The target was 4a-hydroxytetrahydrobiopterin dehydratase from Plasmodium.

Target sequence: MIIFDKNKINTLIPLWNYKIKENCYNYIERKIIFPSFSQAWKFMNEISEHNEKINHHCKYINDYNKVKIKIYTHTLKDITEKDIKLANIIDDTLKNYDHEIKKEKTINK

Starting minibinder sequence: DNPNAMVADIIFYHLSILEKMAANKKERKQVRKVAKKLRKIVKKGMTKKRVKKAKKLLKKLEKIAGKQGDEAIEIKLKSILVLIDILAQ

Predicted structure:
Amino acid sequence: MIIFDKNKINTLIPLWNYKIKENCYNYIERKIIFPSFSQAWKFMNEISEHNEKINHHCKYINDYNKVKIKIYTHTLKDITEKDIKLANIIDDTLKNYDHEIKKEKTINK
Amino acid sequence: DNPNAMVADIIFYHLSILEKMAANKKERKQVRKVAKKLRKIVKKGMTKKRVKKAKKLLKKLEKIAGKQGDEAIEIKLKSILVLIDILAQ
């Protein structure tokens, strides 16, 4: 597997945040705000089908209309081509949803 | 799984999305034609010569699809370039 550094991640998937959990793992994270709880659940259900199709999963954290998605490759404790593929699918799927990237502190959109 | 095969698959995925993002039928045909050539080169593996050819084809895609000024298209074109360079290592 190929490990992707912060610079490559910022170029390939600029809407995602590169994060380090020190002494544990590196991961990518995206926060999305939907117009409603119903839209947030619909989105997560759609991405879950992609998770199964490509056999690569992620962590979903849902608070009402807010969804945070966290992706990394557990065996390497880092970000690989599998994570990049899933992140791109998520980004392209989001184009079918009304969503706002409501202000979070991330500058890379 | 072969990591180079997965990287190539991400390139192919981006090319398919660029085809869908075409502004009209004429542009879609143009994008599809260039994408077909680029897929062939990537499938053969990346020699120094093939990297050069792939980058020339990517410039053609940029001229065709980049006319829209769509940031998402620009991100995908840049992504393909980075992925080609990774395959060339």

All structures and outcomes described here were predicted by computation, and none was measured in an experiment.

## Candidate 1

The swap Met6 to Glu changed a residue in the binder's helix 1 that lay against target Glu81. It was predicted to be harmless but no help, and was not kept. Glu6 still touched Glu81 and formed a salt bridge with target Lys85, but binder Asp1 and Asp9 lost their bridges, perhaps cancelling the benefit.

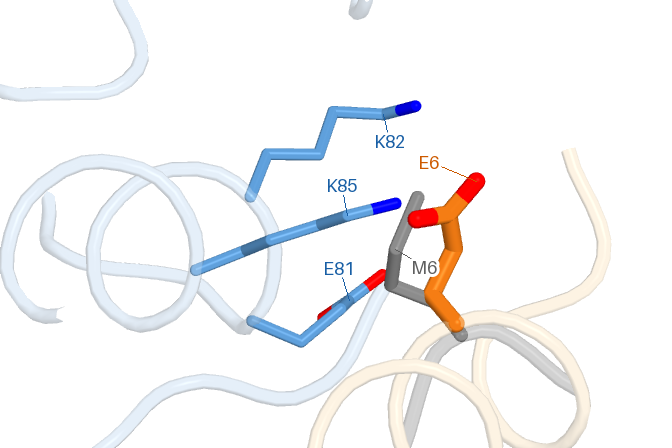
Met6 to Glu, with the old side chain gray, the new one orange, and target Glu81, Lys82 and Lys85 blue. Only one of the repeated predictions is pictured each time, with dashes for its possible hydrogen bonds; only those that persist from model to model count as bonds in the text.

## Candidate 2

Lys76 to His, in helix 4, replaced a salt-bridge partner of target Asp92. This candidate was predicted to bind more weakly. His76 made no stable contact, and binder Tyr13 lost its hydrogen bond to Asp92. Shorter and mostly uncharged, histidine was probably a poor partner for the carboxylate.

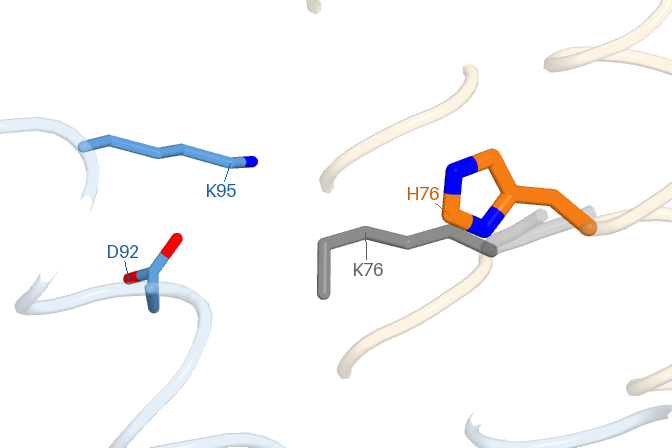
Lys76 to His, with target Asp92 and Lys95.

## Candidate 3

Binder Ile86, in helix 4, rested against target Phe4 and Lys8. Swapping Ile86 to Phe brought a large predicted loss. The ring left both partners and touched target Ile2 instead, suggesting that a rigid aromatic group fitted poorly there.

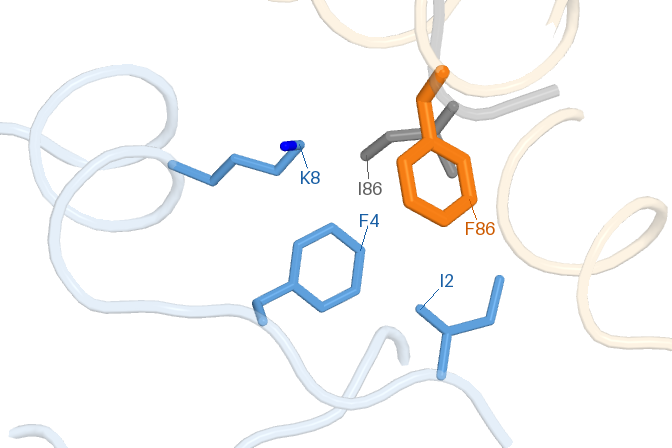
Ile86 to Phe, with target Ile2, Phe4 and Lys8.

## Candidate 4

Ile75 to Ala shortened the side chain that met target Pro14, in a loop. The swap was expected to reduce affinity. Alanine no longer reached the proline, and binder Ser79 lost its hydrogen bond to the backbone of target Leu12. The isoleucine may have steadied this stretch of helix 4 against the target.

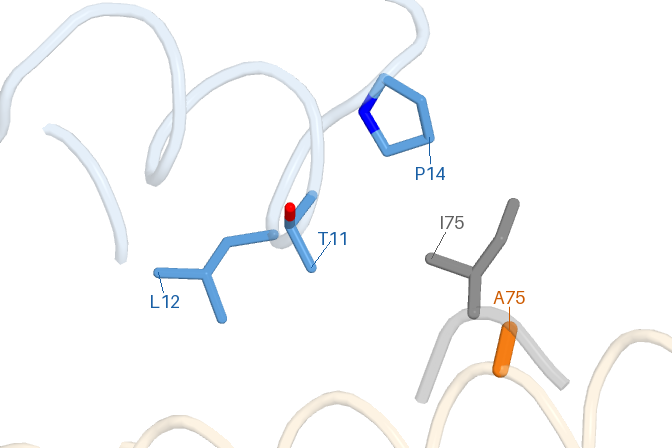
Ile75 to Ala, with target Thr11, Leu12 and Pro14.

## Candidate 5

Helix 1 received Pro3 to Asp, Ile10 to Phe, His14 to Tyr and Ile17 to Arg together. Pro3 had touched target Met1 and Ile2, and Ile10 target Glu81, Ile84 and Lys85. His14 had met target Asn88, while Ile17 only grazed target Asp92. The candidate was far inferior by the score. It could not be placed reliably on the target, and no single swap could be blamed.

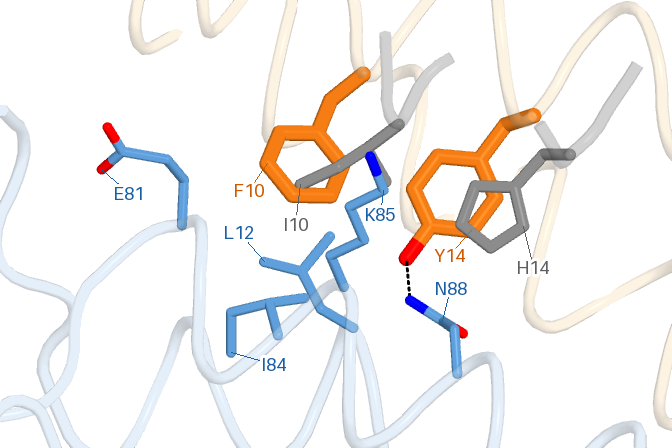
Ile10 to Phe and His14 to Tyr, with target Glu81, Ile84, Lys85 and Asn88.

## Candidate 6

Ile10 to Arg put a charge on the residue nestled among target Glu81, Ile84 and Lys85. This was predicted to be very harmful, and the binding arrangement became uncertain. Isoleucine probably suited a nonpolar patch formed by Ile84 and the carbon stems of its charged neighbours, where arginine would be costly to bury.

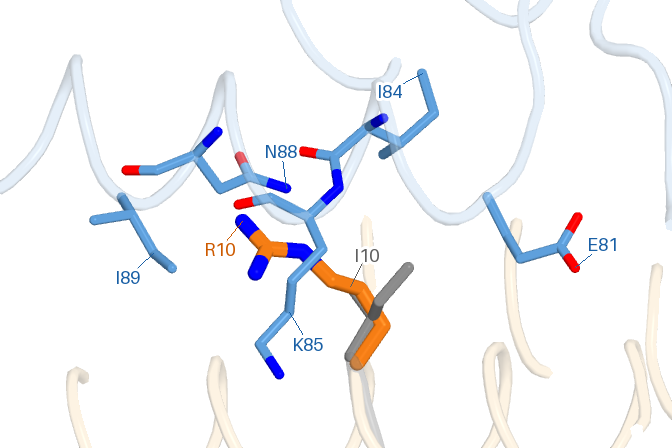
Ile10 to Arg, overlaid on the earlier design's pose, with target Glu81, Ile84 and Lys85.

## Candidate 7

At the binder's N-terminus, Asp1 to Leu replaced an acid paired with target Lys82. Predicted binding was essentially unchanged, so the starting sequence remained the best design so far. Leu1 found no lasting partner, implying that the salt bridge had been worth little, as is common at flexible chain ends.

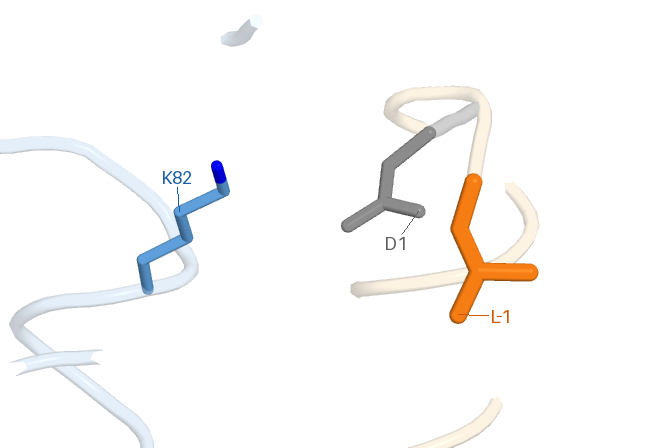
Asp1 to Leu, with target Lys82.

## Candidate 8

Ile86 to Trp revisited the contact with target Phe4 and Lys8. The candidate was predicted to bind far more weakly, and no dependable complex emerged. As with phenylalanine, the ring was probably too bulky for the space.

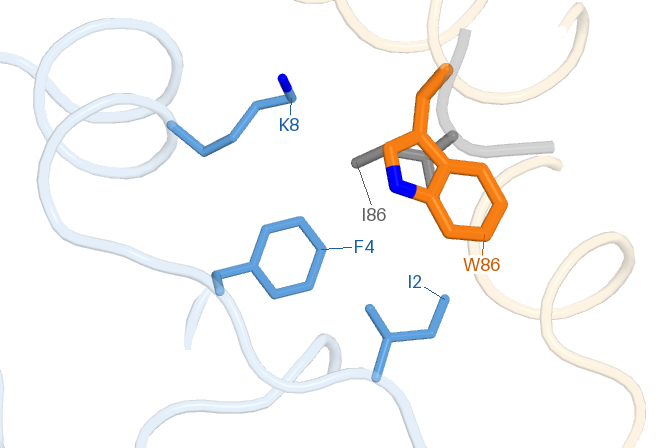
Ile86 to Trp, with target Ile2, Phe4 and Lys8.

## Candidate 9

Pro3 to Ser altered the start of helix 1, where proline leaned on target Met1 and Ile2. The swap was predicted to be helpful and was carried forward. Serine kept those contacts and added hydrogen bonds to the backbone of Met1 and to target Glu81. These bonds, which proline's side chain cannot make, likely outweighed the loss of binder Asp1's salt bridge.

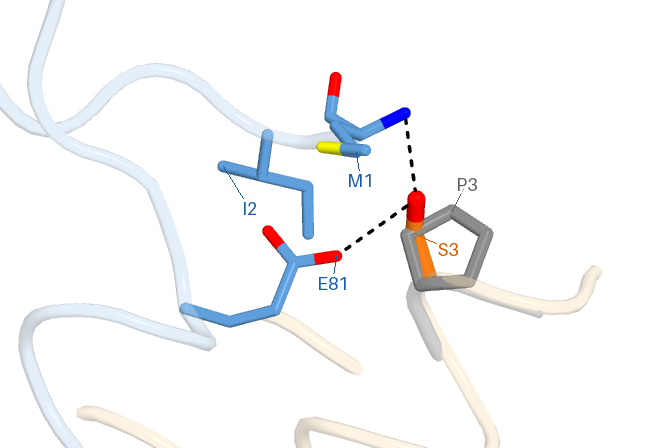
Pro3 to Ser, with target Met1, Ile2 and Glu81.

## Candidate 10

In the Ser3 design, Ala72 to Asp changed a helix 4 residue that just brushed target Lys95. The result was level by the score and was set aside. Asp72 settled against Lys95 in a salt bridge, whose value may have been offset by the cost of stripping water from both charges.

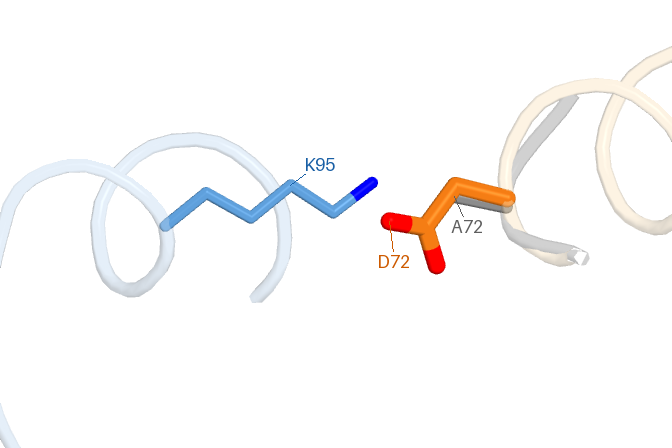
Ala72 to Asp, with target Lys95.

## Candidate 11

This candidate combined Asp9 to Leu, Ile10 to Met, Ile75 to Leu and Ser79 to Asp. On the target, the old residues had respectively paired with Lys85, covered the patch around Ile84, touched Pro14 and hydrogen-bonded to the Leu12 backbone. A large predicted loss followed. With no trustworthy placement of the binder, the contacts could not reveal which swaps were responsible.

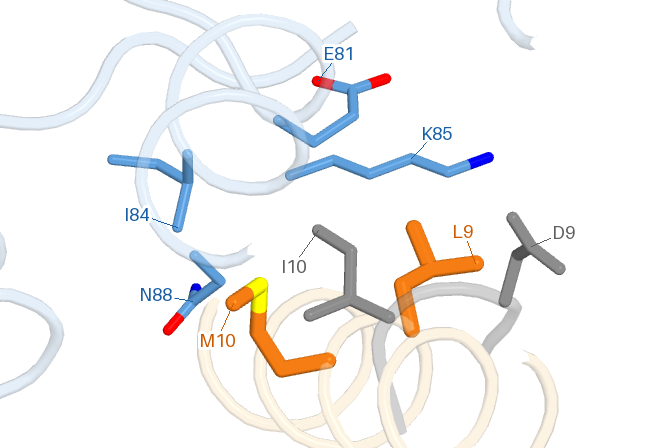
Ile10 to Met and Asp9 to Leu, with target Glu81, Ile84 and Lys85.

## Candidate 12

Tyr13 to Val removed a helix 1 ring that lay on target Asn88 and Ile89 and hydrogen-bonded to target Asp92. The swap was predicted to be harmless, though it was not adopted. Valine only skimmed Asp92, while binder Met6 and Ile86 picked up contacts with target Lys85 and Ile2, respectively. Either these compensated, or the tyrosine contributed less than its contacts suggested.

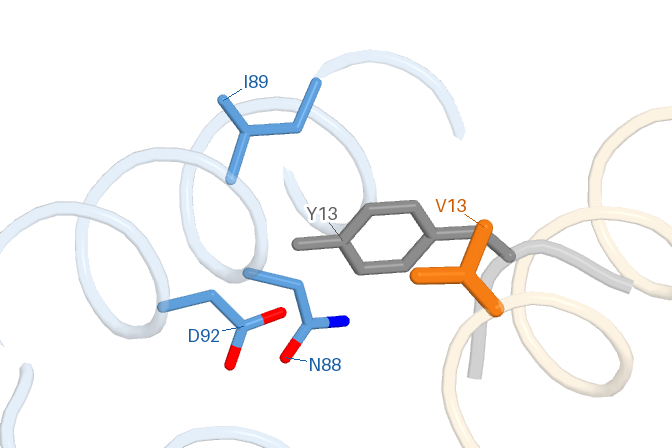
Tyr13 to Val, with target Asn88, Ile89 and Asp92.

## Candidate 13

Ile10 to Tyr brought an aromatic ring to the position touching target Glu81, Ile84 and Lys85. It was expected to reduce affinity sharply, and the binder's position was left unresolved. Together with the arginine result, this pointed to a snug site with little room for larger side chains.

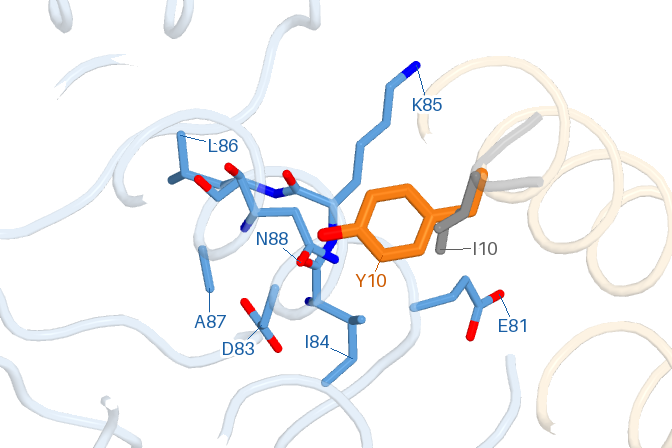
Ile10 to Tyr, overlaid on the earlier design's pose, with target Glu81, Ile84, Lys85 and Asn88.

## Candidate 14

Ile86 to Met placed an unbranched chain where isoleucine met target Phe4 and Lys8. There was neither a predicted gain nor a loss, and isoleucine stayed. Methionine held both partners and also reached target Ile2, presumably because it could bend to fit where the rings could not.

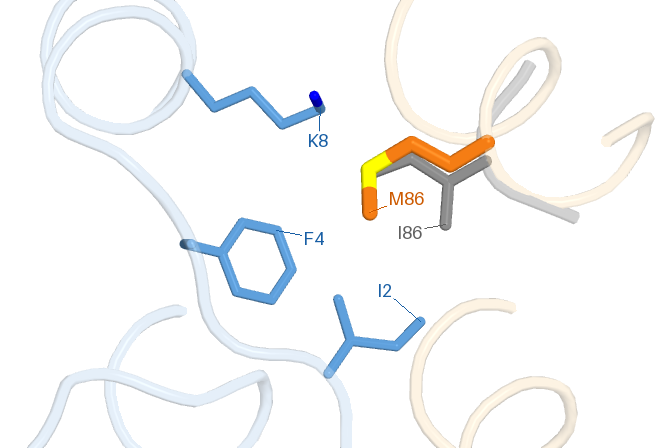
Ile86 to Met, with target Ile2, Phe4 and Lys8.

## Candidate 15

Ile17 to Arg was now tried alone, at a position that touched target Asp92 in the best design so far. This candidate was predicted to bind more tightly, so Arg17 was retained alongside Ser3. Arginine preserved the contact and added a salt bridge, likely suiting the acid better than a hydrocarbon had. The other swaps in candidate 5 had apparently masked a useful change.

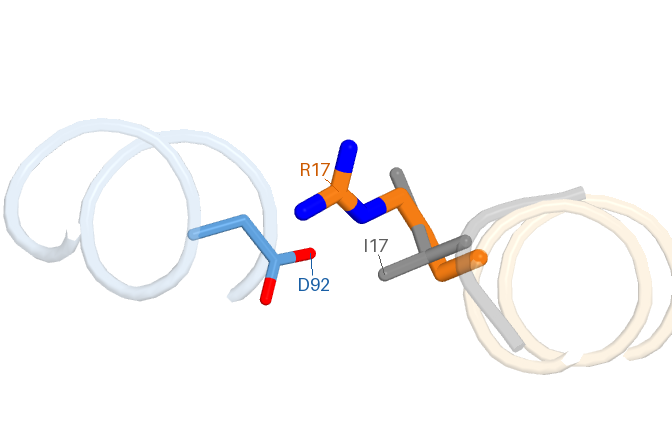
Ile17 to Arg, with target Asp92.

## Candidate 16

Met6 to Glu, Tyr13 to Val, Glu71 to Lys and Ala72 to Asp came together. Met6 had touched target Glu81, and Tyr13 target Asn88, Ile89 and Asp92. Glu71 had no regular partner, and Ala72 scarcely reached target Lys95. The combination was superior by the score and became the best design so far.

Glu6 bridged to target Lys85, Val13 grazed target Asp92, and Lys71 made no stable contact. Asp72 touched target Lys95 but sat near the like charge of Asp92. Three of these swaps had been neutral alone and Lys71 was never isolated, so the source of the predicted gain remained unclear.

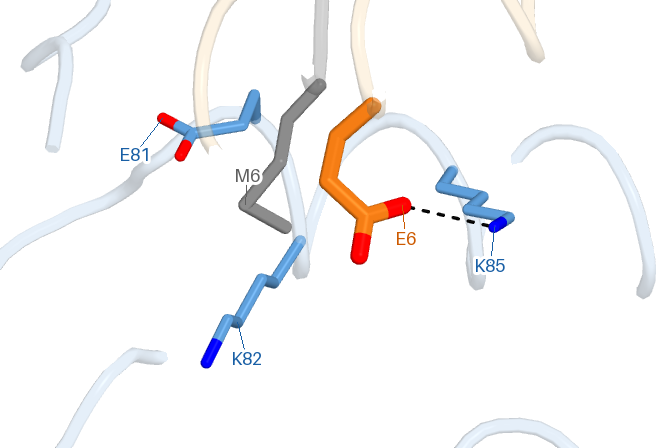
Met6 to Glu, with target Glu81, Lys82 and Lys85.

## Candidate 17

Ser79 to Met replaced a small residue that sat against target Leu12 and hydrogen-bonded to its backbone. The swap was predicted to be strongly harmful. Methionine still touched Leu12, but the bond vanished, and binder His14 and Asp72 lost contact with target Asn88 and Lys95. The longer chain may have nudged the binder out of place.

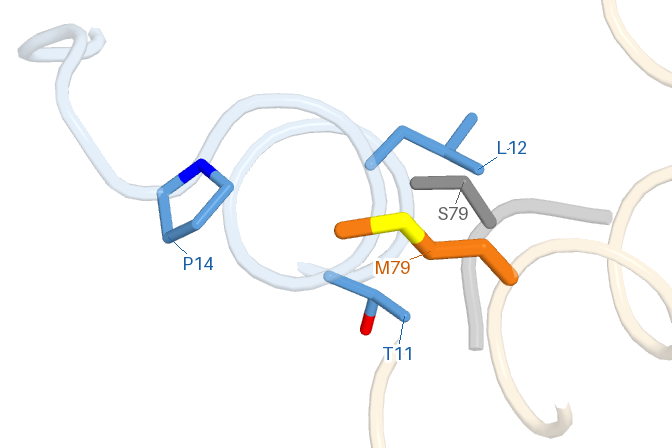
Ser79 to Met, with target Thr11, Leu12 and Pro14.

## What the predictions favored

Candidate 16 was the best overall, far superior to the start by the score and with a confidently modelled interface. It carried Pro3 to Ser, Met6 to Glu, Tyr13 to Val, Ile17 to Arg, Glu71 to Lys and Ala72 to Asp.

Final sequence: DNSNAEVADIIFVHLSRLEKMAANKKERKQVRKVAKKLRKIVKKGMTKKRVKKAKKLLKKLEKIAGKQGDKDIEIKLKSILVLIDILAQ

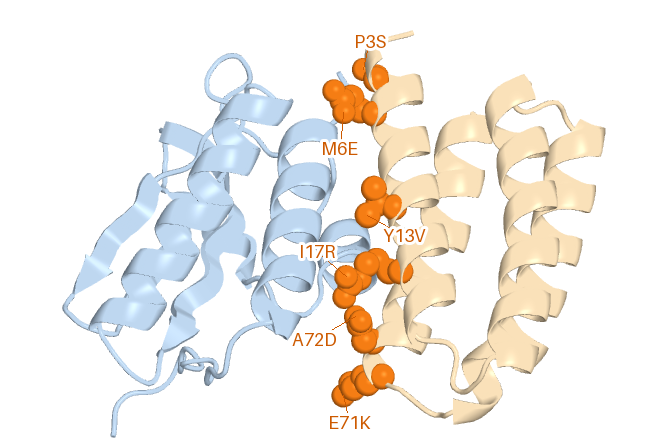
The final complex, with the target pale blue, the binder pale orange and side chains that differ from the start as orange spheres.

The predictions favored aliphatic anchors on binder helices 1 and 4: Ile10 against target Ile84 and Lys85, Ile75 on target Pro14, and isoleucine or methionine at 86 against target Phe4 and Lys8. Binder Val82 and Leu83 also covered target Leu12 but were never varied.

Around these anchors, they favored serines at 3 and 79, hydrogen-bonded to the target's backbone, and positive residues at 17 and 76, paired with target Asp92. Acids at 6 and 9 met target Lys85, with less certain benefit, while binder Asp1 and Tyr13 were replaceable. The changes to avoid, by these predictions, were large or charged residues at binder position 10, aromatic rings at 86, a long side chain at 79, trimming Ile75 and removing the charge at 76.